# Shaping a helical minibinder for ribosomal protein eL31

The target is large ribosomal subunit protein eL31 from Methanosphaerula palustris: MVEKMNEQIYIIPLRDVKRSPRWKRSNTAMKDIRAFLAKHMKSEDVKLDASINEKVWERGSEKPPRKIRVRAMKFDDGQVQAELAQE

The starting binder is an 85-residue protein with three helices: MSDKEKVERAYDYIDRMYDEWLDRAAGSSSLNNYVVEAYAEALDLLDEAEENPELYREASRRLNRIRERIEEAIERYREEEAAAQ

A model of the two together, with the target as the first chain:
Amino acid sequence: MVEKMNEQIYIIPLRDVKRSPRWKRSNTAMKDIRAFLAKHMKSEDVKLDASINEKVWERGSEKPPRKIRVRAMKFDDGQVQAELAQE
Amino acid sequence: MSDKEKVERAYDYIDRMYDEWLDRAAGSSSLNNYVVEAYAEALDLLDEAEENPELYREASRRLNRIRERIEEAIERYREEEAAAQ
Repeated sequence: MVEKMNEQIYIIPLRDVKRSPRWKRSNTAMKDIRAFLAKHMKSEDVKLDASINEKVWERGSEKPPRKIRVRAMKFDDGQVQAELAQE
Repeated sequence: MSDKEKVERAYDYIDRMYDEWLDRAAGSSSLNNYVVEAYAEALDLLDEAEENPELYREASRRLNRIRERIEEAIERYREEEAAAQ
């Protein structure tokens, strides 16, 4: 049984997606969410819940949200799981 | 300094404080939701001003107040940390 070691709410800015071509921007947003969580939770094993993907892609590949609120949990096996947090 | 430059500098400072907060206090402070919401508000102000430049002056003032709120939270966190030791 894997136990949660910590839980944290993050606001993750996604403004840097503009560095990518428009058709790639939601893909870049997903990469940036993973990188942010990997950095701040110190883990390479990040699993994003479908709720995050659905939010990022809800307006297509060119219009990800400008920020996203997530709840992330790190477990004692080092895995990070993150899901969309309610505003 | 133009109002736009003032907003950008204030946001950059807030962003650095947020990053430091996350490194120092992530998951360990009752103030975390307060800081996270203040940062979200700062992002919204920046976005609004970029869409409507007439808002830069007001945004600059509001960002300075957000900076103060986050600085106060950081100070309260230090008090909590000291009390726990």

The site combines a strand, running through target Q8, Y10, I11 and P13, with a helix carrying target F36, K39 and H40. Nearby are the positively charged target residues R15, R66, K67 and R69. The binder meets this surface with helices 1 and 2 and the loop between them.

All structures here are computed, and every effect on binding is a judgment drawn from a predicted interface, with nothing measured. Each design is built on the best one so far, called the parent. Target residues are labelled as such, and all others belong to the binder.

## The faces of helices 1 and 2

The first design is Y18->W + N32->E. In helix 1, Y18 hydrogen-bonds to the backbone of target I11, while N32 in helix 2 hydrogen-bonds to target Q8. Predicted binding is much weaker, and the binder cannot be placed reliably. Tryptophan lacks tyrosine's hydroxyl and may be unable to make the backbone bond, though either change could be responsible.

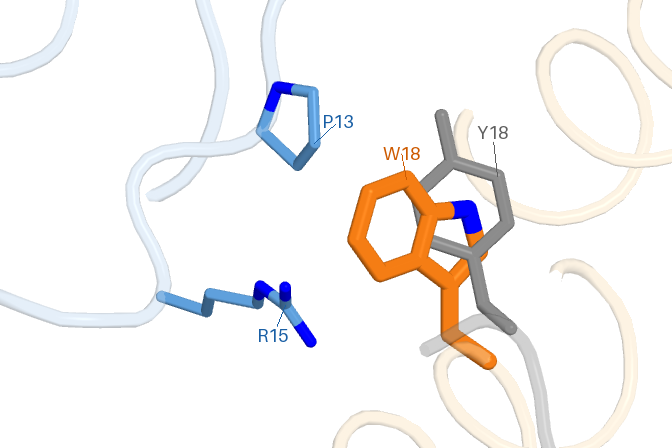
Y18->W near target P13 and R15, with the old binder overlaid on the new pose, the old side chain gray, the new one orange and target residues blue. In every panel, a dashed line is a polar contact in that particular model; the text counts only contacts that most of the models share.

A40->M + E50->D alters helix 2, where A40 rests against target I11 and E50 forms a salt bridge with target R15. The modelled interaction gets far weaker, leaving no trustworthy pose. Methionine may crowd the strand, or the shorter aspartate may fall short of the arginine.

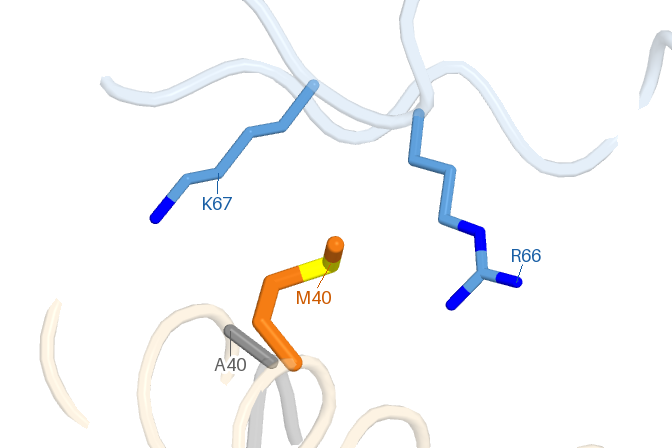
A40->M in overlay, with target R66 and K67.

D19->I + N32->T + E68->R spans all three helices. D19 pairs with target K39 and hydrogen-bonds to target H40, N32 bonds to target Q8, and E68 has no lasting contact. Predicted binding drops sharply. The placement is too uncertain for contacts to explain why.

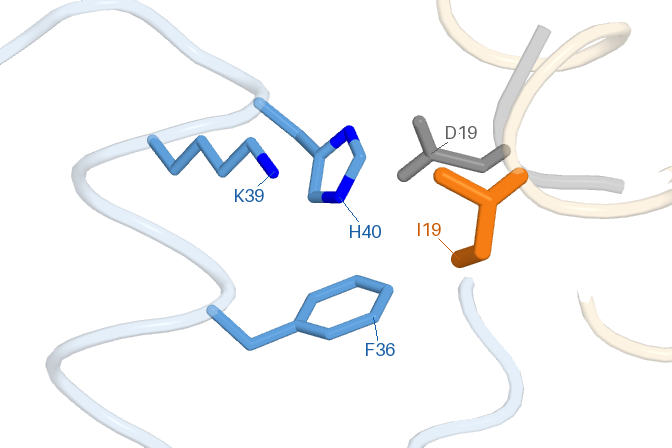
D19->I with target F36, K39 and H40.

In E37->W + A40->R, the outgoing residues are the salt-bridge partner of target R69 and the alanine against target I11. The result is a much weaker modelled interaction, with no settled pose. Removing an acid and adding a bulky positive side chain plausibly suits this basic surface poorly.

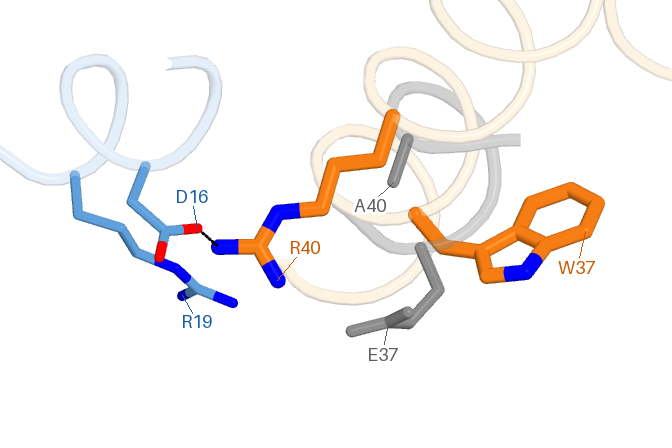
E37->W + A40->R in overlay, with target D16 and R19.

Y18->L + D23->E replaces the tyrosine bonded to the target I11 backbone and a helix 1 aspartate that grazes target H40. Predicted binding is again far weaker, and the pose is unreliable. Leucine's side chain cannot hydrogen-bond, so both replacements of Y18 point to a role for its hydroxyl, although neither is tested alone.

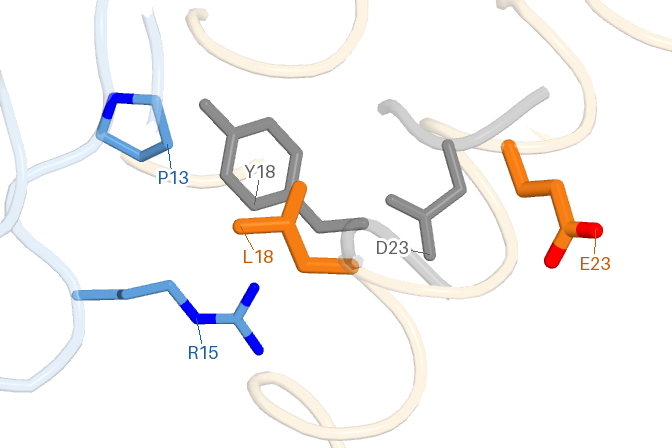
Y18->L + D23->E in overlay, with target P13 and R15.

## The loop and its flanking helices

Still on the starting binder, E20->D + A26->E + L63->I + I70->V changes a loop alanine that brushes target Q8 and Y10. The other positions, in helices 1 and 3, make no steady contact with the target. The modelled interaction gets much stronger, and this design becomes the parent.

E26 now forms a salt bridge with target K42. Elsewhere, Y11 lies against target R15 and hydrogen-bonds to target R66, and D15 meets target P13. G27 and N32 lose their hydrogen bonds to target Q8, and A40 leaves target I11. The new charge pair is the most direct explanation, but the other changes may help by adjusting how the helices sit.

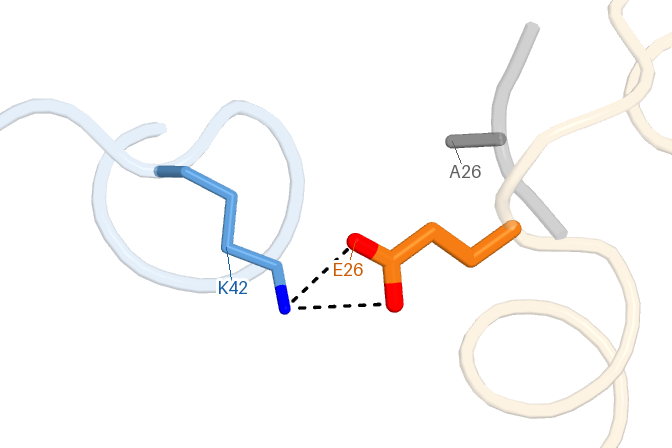
A26->E in overlay, with target K42.

Next comes D3->Y + Y11->R + D19->H + N32->I. D3 has no regular partner, Y11 contacts target R15 and R66, D19 engages target K39 and H40, and N32 leans on target Q8. Predicted binding weakens greatly. With no dependable pose, the loss cannot be traced to any one change.

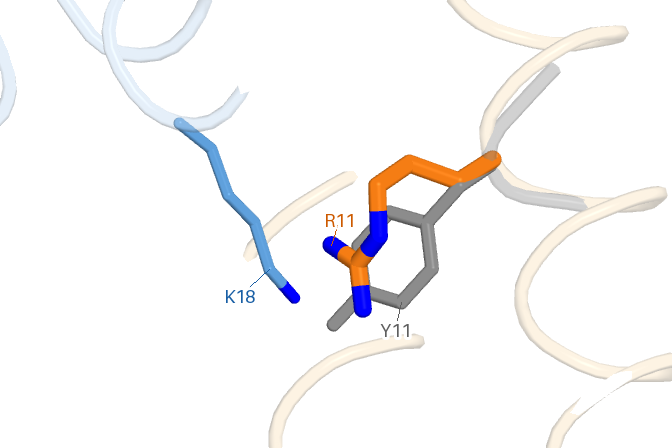
Y11->R in overlay, with target K18.

M17->L + N33->S combines a helix 1 position that has no stable target contact with a helix 2 asparagine that only just reaches target Q8. Predicted binding is probably weaker, so the parent stays. S33 finds no steady partner here, and Y11 loses its hydrogen bond to target R66, perhaps through a small shift of helix 1.

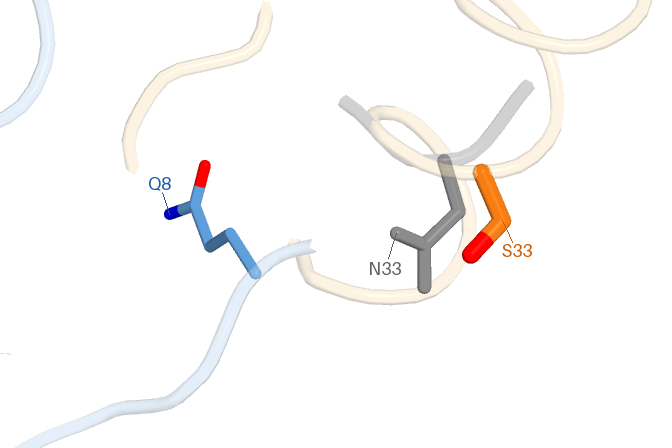
N33->S with target Q8.

N32->T + N33->S changes neighbors that both face target Q8, the first packed against it and the second in light contact. The modelled interaction gets stronger, and both changes carry forward. T32 keeps the packing, while S33 now hydrogen-bonds to target Q8. The same serine makes no such bond in the previous design, so its value seems to depend on its surroundings.

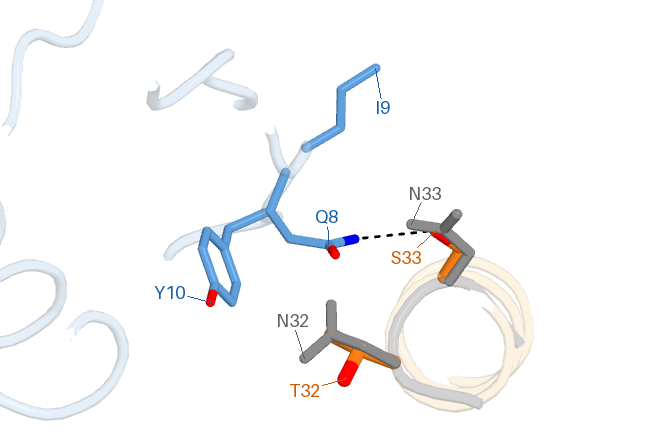
N32->T + N33->S with target Q8, I9 and Y10.

## Around the aromatic patch and the arginines

D19->I + E72->R replaces the aspartate that engages target K39 and H40, along with a helix 3 residue outside the interface. Predicted binding is much weaker. I19 packs against target F36, and D23 picks up a hydrogen bond to target H40. However, E8 loses a salt bridge to target K18, D15 leaves target P13, and Y18 stops packing against target I11. Helix 1 may be seated less well in this combination, despite some added packing by helix 2.

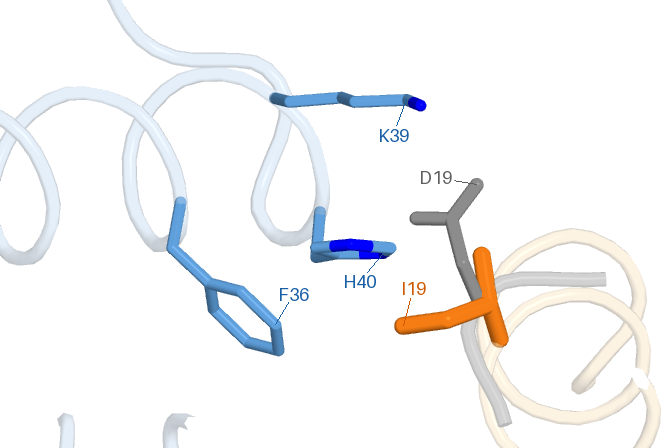
D19->I with target F36, K39 and H40.

The next design is Y11->D + S33->T + Y39->I + E50->Y. In the parent, Y11 contacts target R15 and R66, S33 bonds to target Q8, Y39 covers target I11, and E50 pairs with target R66. The modelled interaction gets far weaker.

D11 forms a salt bridge with target R15, and T33 and I39 keep their partners, but Y50 only grazes target R15. Neither position 11 nor position 50 now engages target R66. D15 also leaves target P13 and sits near the like-charged target D16. These costs may outweigh the new charge pairing.

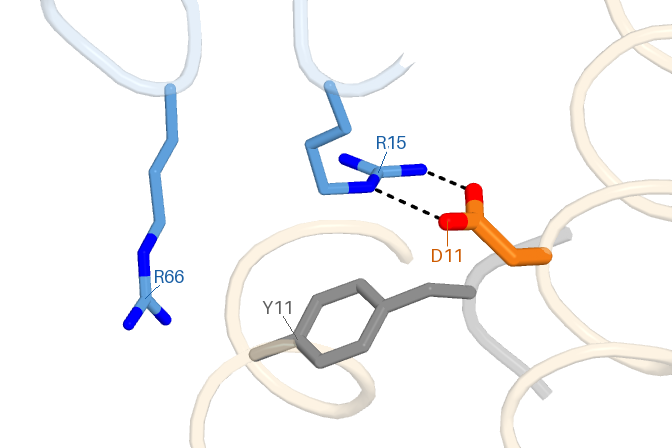
Y11->D with target R15 and R66.

V7->L + R9->A + Y13->E alters helix 1 residues with no consistent target contact. Predicted binding is essentially unchanged, and the parent is kept. The replacements do not engage the target either, which likely explains the indifference.

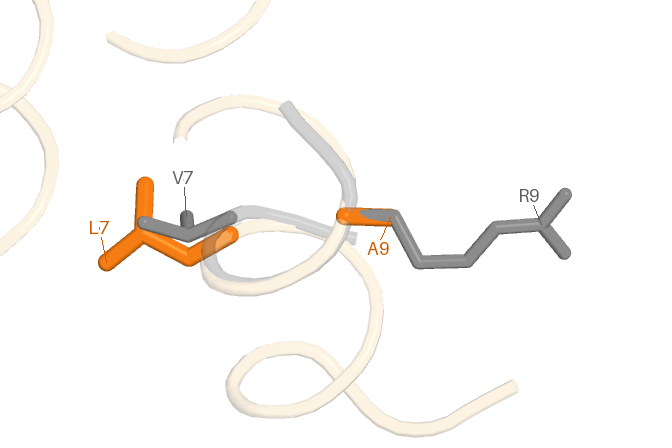
V7->L + R9->A, with no target residue near enough to draw.

L22->S + E26->W replaces the helix 1 leucine nestled among target Y10, F36 and H40, and the loop glutamate paired with target K42. Much weaker predicted binding follows. S22 scarcely reaches target F36 and H40, while W26 lies across target H40, M41 and K42 without a salt bridge. Serine is probably too small and polar for the aromatic patch, and tryptophan's bulk may be a poor substitute for charge.

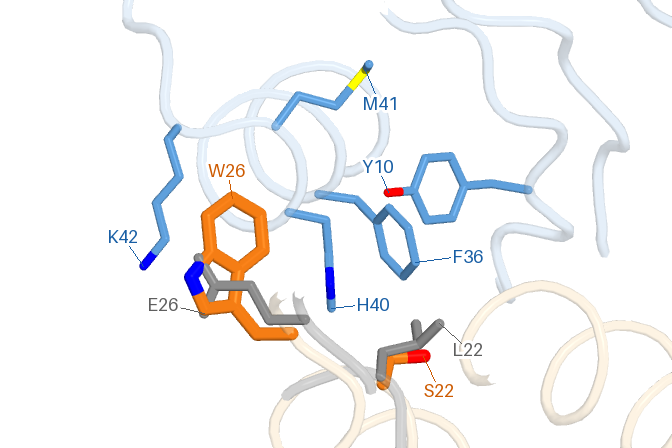
L22->S + E26->W with target Y10, F36, H40, M41 and K42.

Y11->R + D19->I + L43->M changes the tyrosine at target R15 and R66, the aspartate at target K39 and H40, and a helix 2 leucine resting on target K67. The modelled interaction gets slightly stronger, making this the parent.

R11 still packs against target R15, though its positive charge is close to target R66. I19 lightly touches target P13, F36 and K39, and M43 skims target K67. These contacts hardly explain a gain, which may instead come from D47 pairing with target R66 and V36 packing against target I9. Both Y11->R and D19->I appear in earlier designs with far weaker predicted binding, so the accompanying changes matter.

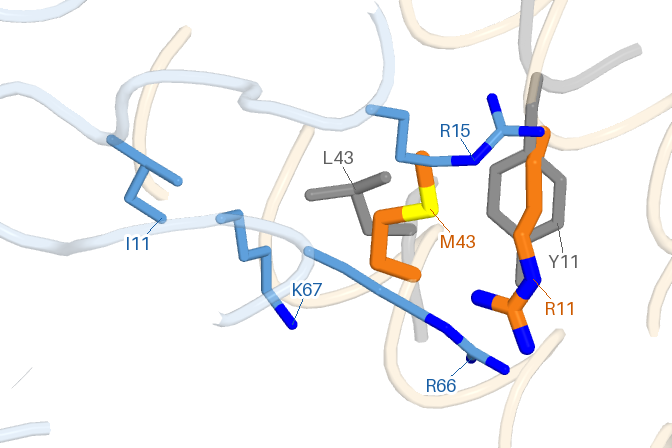
Y11->R + L43->M with target I11, R15, R66 and K67.

## The turn into helix 2

Y34->F + E71->D makes conservative swaps in helices 2 and 3, at positions with no lasting target contact. Predicted binding stays about level, and the changes are not kept. Neither new residue engages the target. E8 gains a backbone hydrogen bond with target R15, while R11 brings its like charge near that arginine, effects that may offset each other.

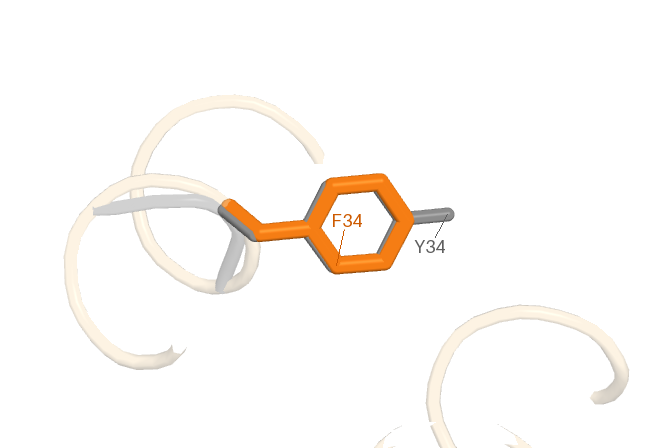
Y34->F, with no target residue near enough to draw.

D23->S + E26->A + T32->Q + S33->N replaces the acids paired with target K39 and K42 and the small residues at target Q8. The modelled interaction gets much weaker. S23 and A26 lose touch with the target, Q32 hydrogen-bonds to target Y10, and N33 only brushes target Q8 and I9. D47 also loses its pairing with target R66. The missing salt bridges are a likely cause, possibly compounded by a poorer fit along the strand.

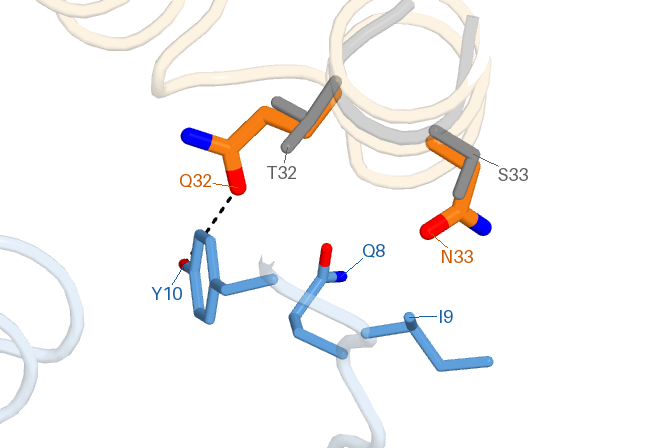
T32->Q + S33->N with target Q8, I9 and Y10.

In R24->E + E26->V + S29->P, R24 has no steady target partner, E26 pairs with target K42, and S29, early in helix 2, hydrogen-bonds to target Q8. Predicted binding is weaker. V26 and P29 make only glancing contact with those same partners, and the salt bridges from E8 to target K18 and from D47 to target R66 disappear. Neither valine nor proline can supply the polar interaction it replaces, which probably contributes.

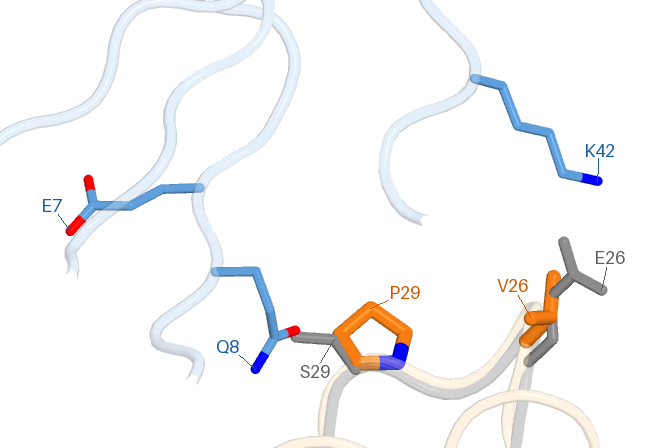
S29->P + E26->V with target E7, Q8 and K42.

## The whole interface

The best design overall is the one made by Y11->R + D19->I + L43->M, which also inherits E20->D + A26->E + L63->I + I70->V and N32->T + N33->S. Its interface is modelled with confidence, and its predicted binding is much stronger than the starting binder's.

Its sequence is: MSDKEKVERARDYIDRMYIDWLDRAEGSSSLTSYVVEAYAEAMDLLDEAEENPELYREASRRINRIRERVEEAIERYREEEAAAQ

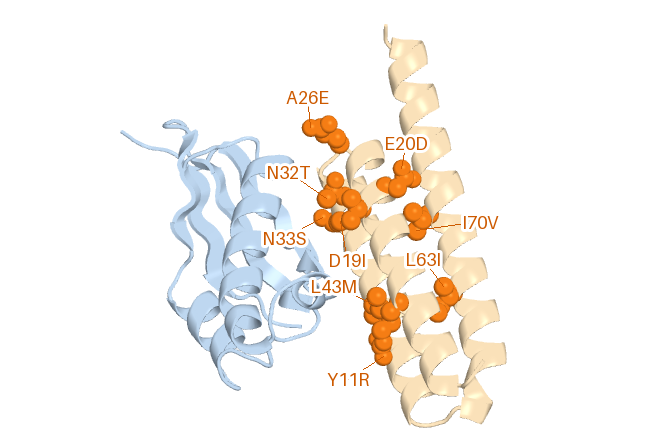
The final complex, with the target pale blue, the binder pale orange and side chains that differ from the start shown as orange spheres.

The predictions favor a hydrophobic center surrounded by acids. In the center, L22 fills the patch formed by target Y10, F36 and H40, V36 and Y39 cover the strand around target I11, and Y18 hydrogen-bonds to that residue's backbone. Small hydroxyl-bearing side chains at 29, 32 and 33 suit target Q8.

Among the acids, E26 at target K42 has the most consistent support: it arrives with the large gain, and every design that replaces it has weaker predicted binding. E8, D12 and D15 gather around target R15, D23 pairs with target K39, E37 with target R69, and D47 and E50 with target R66. Positions 11 and 19 can take quite different chemistry, but only in some combinations.

The models argue against replacing Y18, shrinking L22 to a polar residue, putting a large side chain at 40, or removing the negative charge at 26. Every design changes several residues at once, so these preferences are inferences from the pattern of predictions.